Biochemist: A loop tryptophan marks this site on ribosomal protein eL22 from Hamiltosporidium. The target sequence is: MSTIAAPKPLNNYEVDCSNLVKDNLLSVSEFLEFMQANMKINRKTNNLTENISLSTSGASLKIENISGVRVNKRYIKYLSNKFLYQKQLRDWVRVVSGGKECYKMEYFNVEKGKDE

The starting nanobody is: QVQLQESGGGLVQPGGSLRLSCAASGSVFNIWEMGWYRQAPGKQREPVAISFDPGLTLYAEPVKGRFTISRDNAQNKVYLQMNSLKPEDTAVYYCWLSLVGSTTRSWGQGTQVTVSS

Computed backbone of the complex, before any changes:
């Protein structure tokens, strides 16, 4: 590997919103818009498209690293929780591990009721 | 410009029931969430039950199976039927709501619920 370093492993992330999308509590496109507006690369938000590709796939937000800039998995969790706060969902929903480089939004300490 | 008024609190024995009522008035349209929080002495407010616009209702674990939230959309009211009350349910119960697109909540003044022999 002396002449060409192997491609740097890119930190790609996914946030699975299916539980909430299924219940009509949020849309992934709305979450995408939030991430576009709030994610900072090198302390600037308007620097995003050169470094990070944001897209939707089904009920998931995909965060793909283009440039190899460091994006911490914990930062993705922080922003996801900030979005949940803005949607007034944070008391009822938490962001948990969904597997390798994946988060999932789940209801926390609550039980769904039936229509009354 | 939304006003919330709770009622129905009081003193009740363990195992008893109360029905809380909350009426919203003012510029009340496109309610996203409407529900109940409570605050015991020396503690922070905690969620109790919530009714979302799509029809979903959620209950906090300590009250599941005992409390039932319901909504009257025509009158902009929400109710909390509280059964099998326990001393640990003693708190001030606050009605609250949020509107679609708002990042702020409107809160009522609270109604005291005391569960004691």
């Amino acid at each position: 590997m002396s002449t060409i370093a192997a491609p740097k492993p890119l930190n790609n992330y996914e946030v699975d919103c299916s539980n909430l999308v299924k219940d009509n509590l949020l849309s992934v496109s709305e979450f995408l818009e939030f991430m576009q507006a709030n994610m900072k690369i090198n302390r600037k938000t308007n620097n995003l498209t050169e470094n990070i590709s944001l897209s939707t796939s089904g009920a998931s937000l995909k965060i793909e690293n283009i440039s190899g800039v460091r994006v911490n998995k914990r930062y993705i969790k922080y922003l996801s929780n900030k979005f949940l706060y803005q949607k007034q969902l944070r008391d009822w929903v938490r962001v948990v591990s969904g597997g390798k480089e994946c988060y999932k939004m789940e209801y926390f300490n609550v039980e769904k009721g039936k229509d009354e | 410009q939304v006003q919330l008024q709770e009622s129905g609190g009081g003193l009740v024995q363990p195992g008893g029931s109360l029905r809380l009522s909350c009426a919203a008035s003012g510029s009340v349209f496109n309610i996203w969430e409407m529900g109940w929080y409570r605050q015991a002495p020396g503690k922070q407010r905690e969620p109790v039950a919530i009714s979302f616009d799509p029809g979903l209702t959620l209950y906090a674990e300590p009250v599941k199976g005992r409390f039932t939230i319901s909504r009257d959309n025509a009158q902009n009211k929400v109710y909390l039927q509280m059964n099998s009350l326990k001393p640990e349910d003693t708190a001030v119960y606050y009605c609250w709501l949020s509107l679609v697109g708002s990042t702020t909540r409107s809160w009522g003044q609270g109604t005291q619920v005391t569960v004691s022999s």

How do they meet?

Structural biologist: All structures and binding effects here are computed, and none is measured. Numbering runs sequentially along each chain, without an antibody scheme. The target's tryptophan, W92, meets binder P47, I50, F52 and L58. CDR2 also covers target L25 and pairs backbones with the strand around E111 and G113, while CDR1 and CDR3 approach target Q88. Each variant is compared with the parent, the best design so far.

Biochemist: What does T104Y do in CDR3?

Structural biologist: It is predicted to be tolerated, and the parent stays. Threonine only grazes target Q88, and tyrosine finds no steady partner.

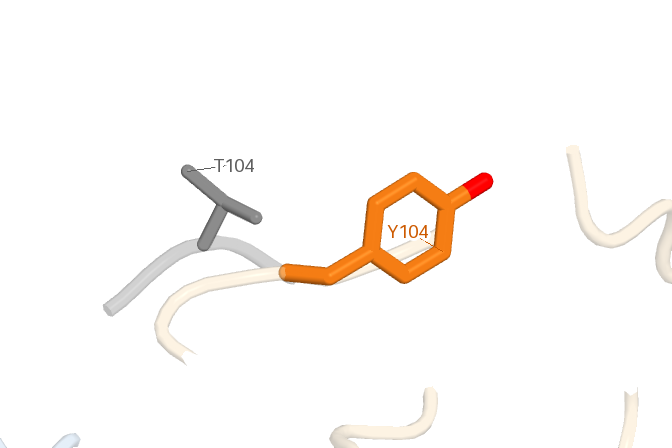
T104Y, with the old binder laid onto the new pose and no target residue near enough to draw; close-ups show old side chains gray, new ones orange and target residues blue. Only one of the repeated predictions is pictured each time, with dashes for its possible hydrogen bonds; the description keeps to bonds found in a majority of the models.

Biochemist: And F52N in CDR2?

Structural biologist: A large predicted loss, with no reliable placement on the target. The phenylalanine lies against target L25, L89 and W92, a greasy patch that probably suits a small amide poorly.

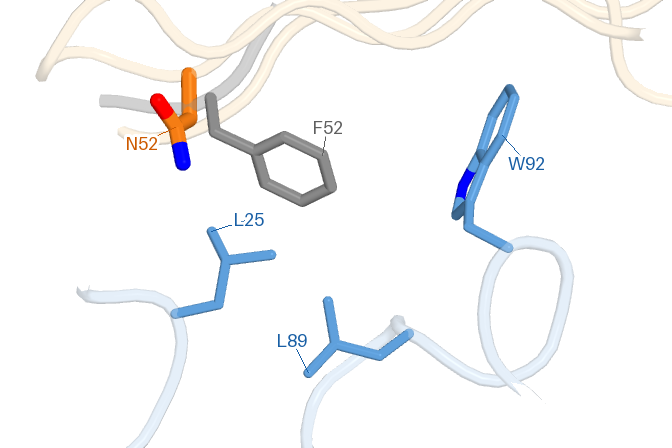
F52N, laid onto the earlier pose, with target L25, L89 and W92.

Biochemist: What about I50W with G55N, both in CDR2?

Structural biologist: The pair scores far below the parent, and its pose is uncertain. I50 rests on target W92, while G55 has no steady contact. Tryptophan may crowd the site, or the loop may need glycine's flexibility; the effects cannot be separated.

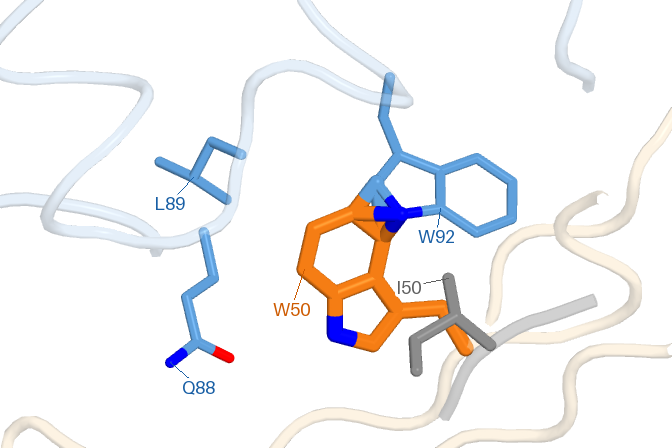
I50W with target Q88, L89 and W92.

Biochemist: P54T in CDR2, plus S98A in CDR3?

Structural biologist: This is a predicted gain and becomes the parent. Threonine keeps proline's contact with target N24 but gives up L25. Alanine, like serine, just brushes target Q88. Binder G65 gains a backbone hydrogen bond to target E111, though other contacts disappear. Neither change can be credited alone.

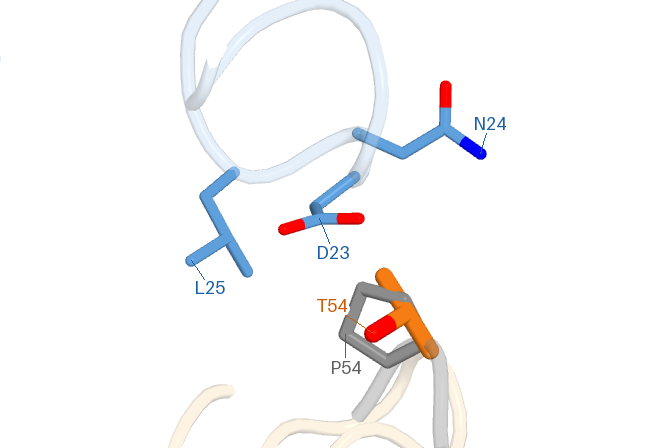
P54T with target D23, N24 and L25.

Biochemist: L56Y in CDR2 with R105S in CDR3?

Structural biologist: That is expected to be a much weaker binder, and no dependable pose emerges. L56 touches target D23, L25 and K112, while R105 hydrogen-bonds to target Q88 and forms a salt bridge with D91. Serine cannot replace that charge, but tyrosine's bulk could also contribute.

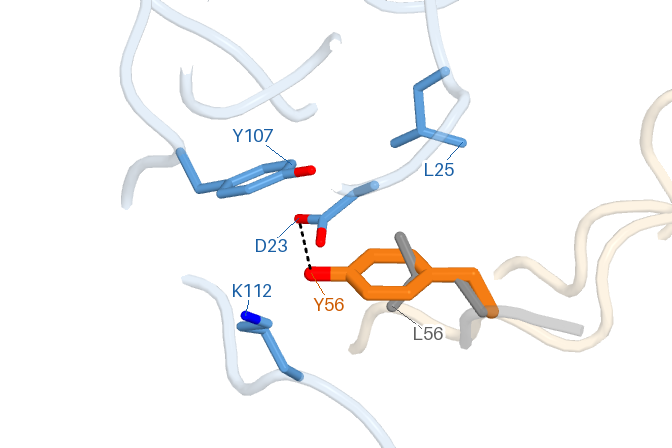
L56Y with target D23, L25, Y107 and K112.

Biochemist: And L56V alone?

Structural biologist: It scores below the parent. The shorter valine retains target D23 and L25 but misses K112, and binder G65 loses its bond to target E111. Reach may matter in this parent.

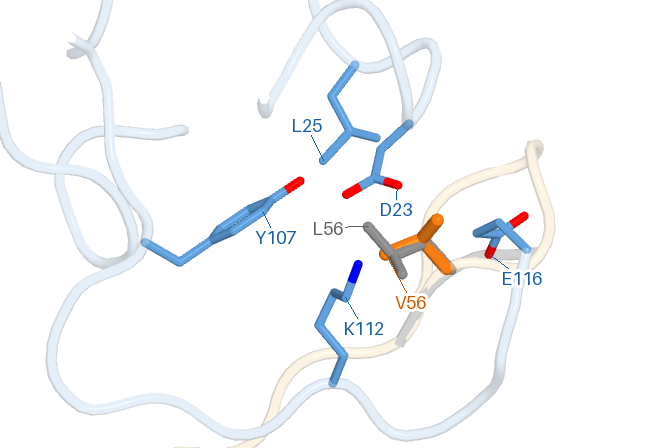
L56V with target D23, L25, Y107 and K112.

Biochemist: How does Y59L fare, further along CDR2?

Structural biologist: It is predicted to be advantageous and is carried forward. The backbone bond to target E111 persists, while contact shifts from G113 to E111. Binder G55 and R71 gain backbone hydrogen bonds with target D115, and binder L56 leaves target K112. Removing the ring may let the target's tail settle closer.

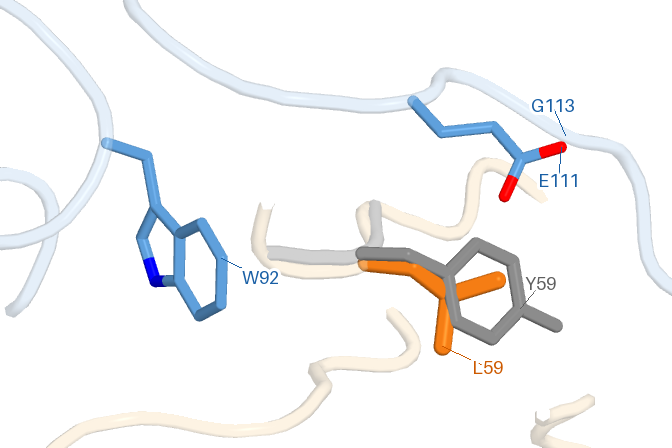
Y59L with target W92, E111 and G113.

Biochemist: Then L59M?

Structural biologist: It scores level with the parent, so leucine stays. Methionine keeps the backbone bond to target E111 without nestling against that residue, and binder L56 regains target K112.

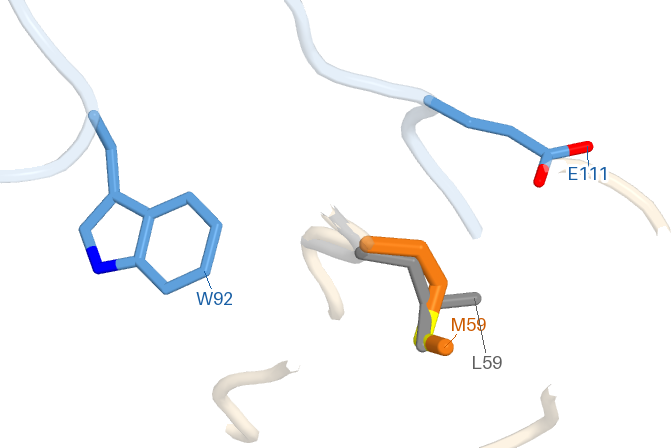
L59M with target W92 and E111.

Biochemist: Or L59V?

Structural biologist: No appreciable change is predicted, and the parent stands. Valine also keeps only the backbone bond to target E111, suggesting that leucine's extra contact is dispensable.

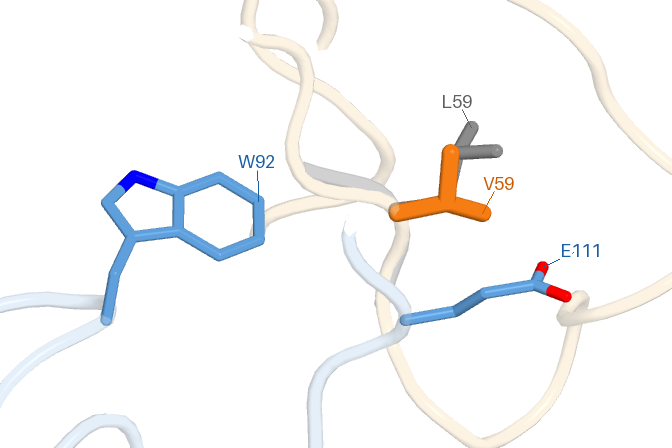
L59V with target W92 and E111.

Biochemist: What happens with E33S in CDR1?

Structural biologist: This variant is expected to be a stronger binder and becomes the parent. Glutamate lies against target Q88, which serine hardly reaches. Neighboring binder W32 now contacts target K87 and Q88 and hydrogen-bonds to the K87 backbone, although binder T103 loses its bond to Q88. The smaller residue plausibly makes room for the tryptophan.

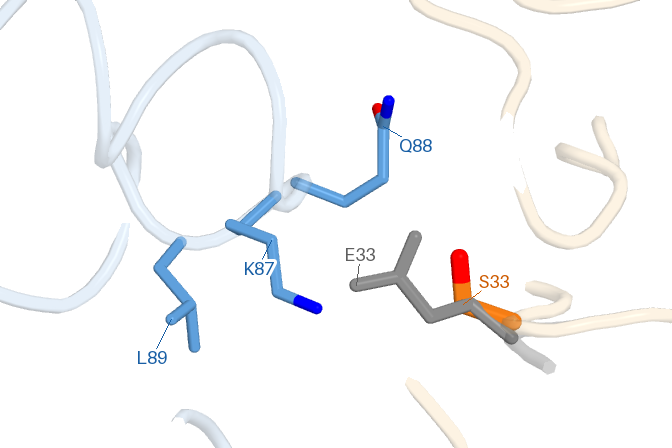
E33S with target K87, Q88 and L89.

Biochemist: Back in CDR2, what about L56R?

Structural biologist: It is predicted to be damaging. Arginine keeps leucine's contacts with target D23 and L25 and adds salt bridges to D23 and D115. However, binder G55 and R71 lose their bonds to D115, and binder W32 leaves target L25. Exposed salt bridges may not repay those losses.

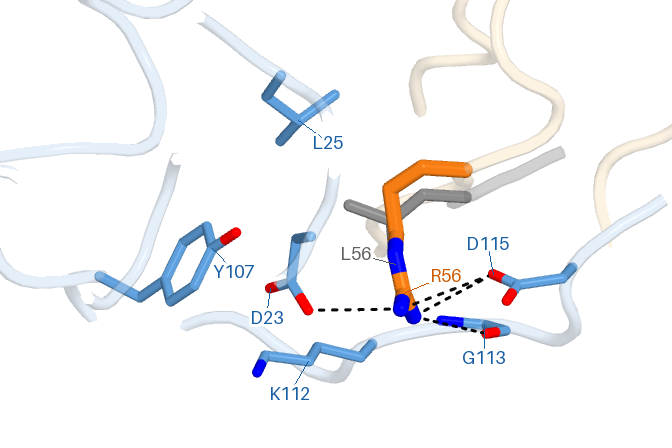
L56R with target D23, L25 and D115.

Biochemist: L56F together with L59Y?

Structural biologist: The combination scores below the parent. Phenylalanine adds contact with target K112, and the restored tyrosine meets target G113 again. But binder G55 and R71 both release target D115, and binder T54 leaves target N24. This fits the earlier preference for leucine over tyrosine at 59, without isolating either ring.

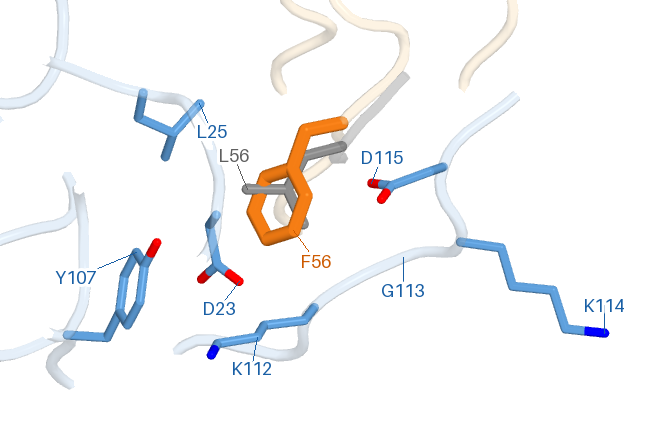
L56F with target D23, L25, K112 and D115.

Biochemist: And L59I?

Structural biologist: It is predicted to be tolerated, leaving the parent in place. Isoleucine makes the same backbone bond to target E111, and such bonds need no particular side chain.

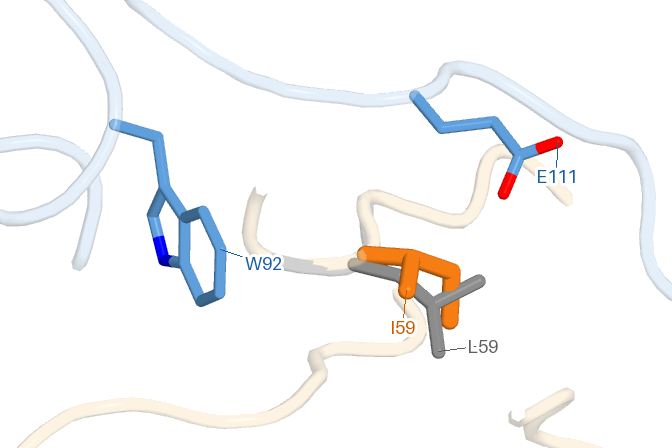
L59I with target W92 and E111.

Biochemist: What does A98L do in CDR3?

Structural biologist: It brings a predicted loss. Both residues touch target Q88, but with leucine, binder W32 loses its hold on target K87 and Q88. Binder T103 regains its bond to Q88, apparently too little compensation. The added bulk probably competes with the tryptophan.

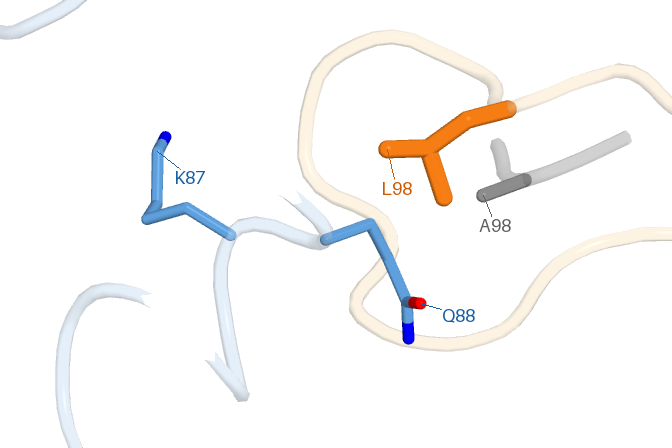
A98L with target K87 and Q88.

Biochemist: G55N with L58D, both in CDR2?

Structural biologist: They are predicted to be severely damaging, and the binder cannot be placed reliably. G55 bonds to the target's D115 backbone, and L58 sits against target W92, Y107 and K112. Burying a charge among aromatic rings is probably costly, but G55N also appeared in an earlier large loss and could be responsible.

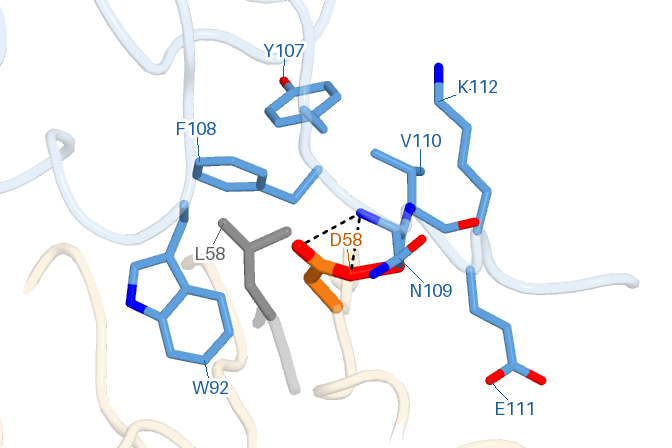
L58D with target W92, Y107 and K112.

Biochemist: S33Y in CDR1 with W96Y in CDR3?

Structural biologist: A weaker binder is expected. Y33 hydrogen-bonds to target Q88, but Y96 gives up tryptophan's contact there and only skims target W92. Binder W32 loses Q88 and its bond to target K87. Crowding from position 33 is plausible, though either change could be the cause.

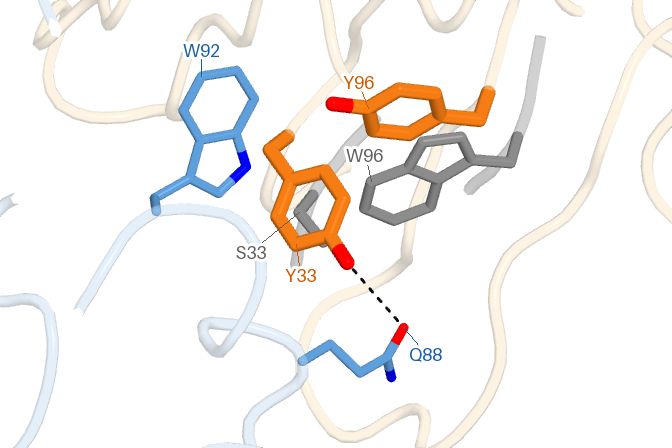
S33Y and W96Y with target Q88 and W92.

Biochemist: What does L56V do in the present parent?

Structural biologist: This time it scores about the same, and leucine stays. Valine holds target L25 and drops D23. Leucine here already lacks the target K112 contact, so shortening it may cost less than before.

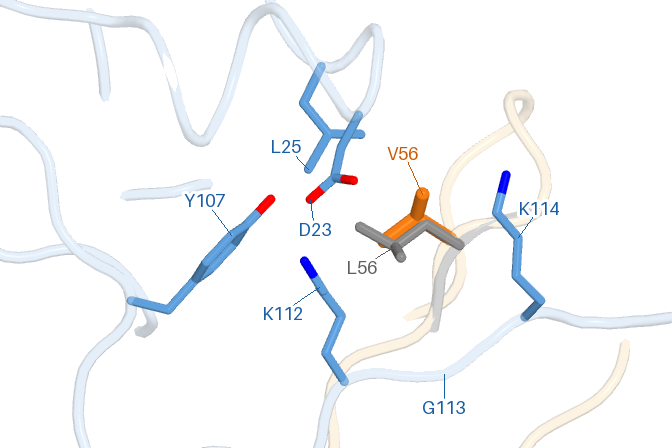
L56V with target D23, L25, Y107 and K112.

Biochemist: And R105A in CDR3?

Structural biologist: It scores below the parent. Alanine forfeits the salt bridge with target D91 and the hydrogen bond to Q88, and binder W32 loosens against target K87 and Q88. New CDR2 contacts apparently cannot make up for the arginine.

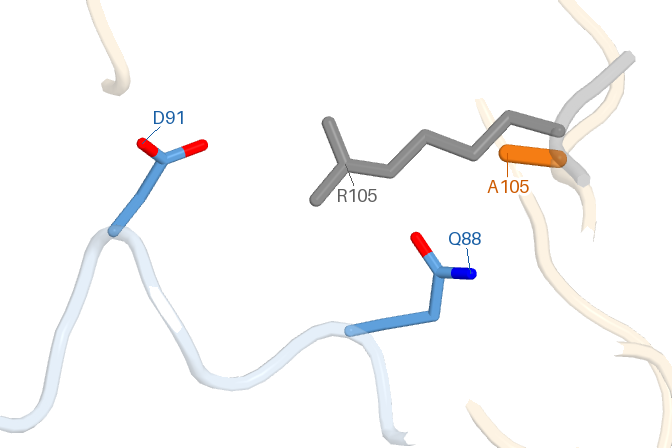
R105A with target Q88 and D91.

Biochemist: Which design comes out best overall?

Structural biologist: The one carrying E33S, P54T, Y59L and S98A. It scores far above the start, and its interface is predicted with confidence. Its sequence is: QVQLQESGGGLVQPGGSLRLSCAASGSVFNIWSMGWYRQAPGKQREPVAISFDTGLTLLAEPVKGRFTISRDNAQNKVYLQMNSLKPEDTAVYYCWLALVGSTTRSWGQGTQVTVSS

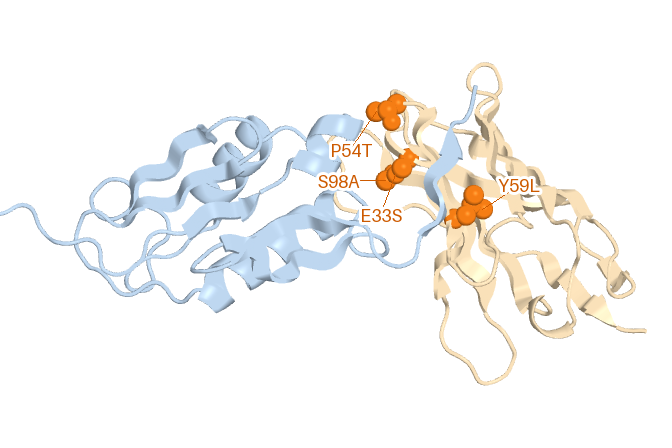
The final complex, with the target pale blue, the binder pale orange and side chains that differ from the start as orange spheres.

Biochemist: So what does this target want from a binder?

Structural biologist: The predictions favor hydrophobic cover for target L25, L89 and W92, supplied by binder F52 with I50 and L58. They favor arginine at binder 105, joining Y37 at target D91, and small residues at binder 33 and 98, which seem to leave W32 room against target K87 and Q88.

Along the target's stretch from N109 to D115, they favor backbone pairing through binder G55, T57, L59 and E61. Position 59 accepts leucine, methionine, valine or isoleucine, while 56 suits leucine or, in the final design, valine.

They disfavor asparagine at binder 52, arginine at 56, leucine at 98 and alanine at 105. Rings at 33, 56 or a larger residue at 50, aspartate at 58 and asparagine at 55 also warrant caution, though each appears only alongside another change.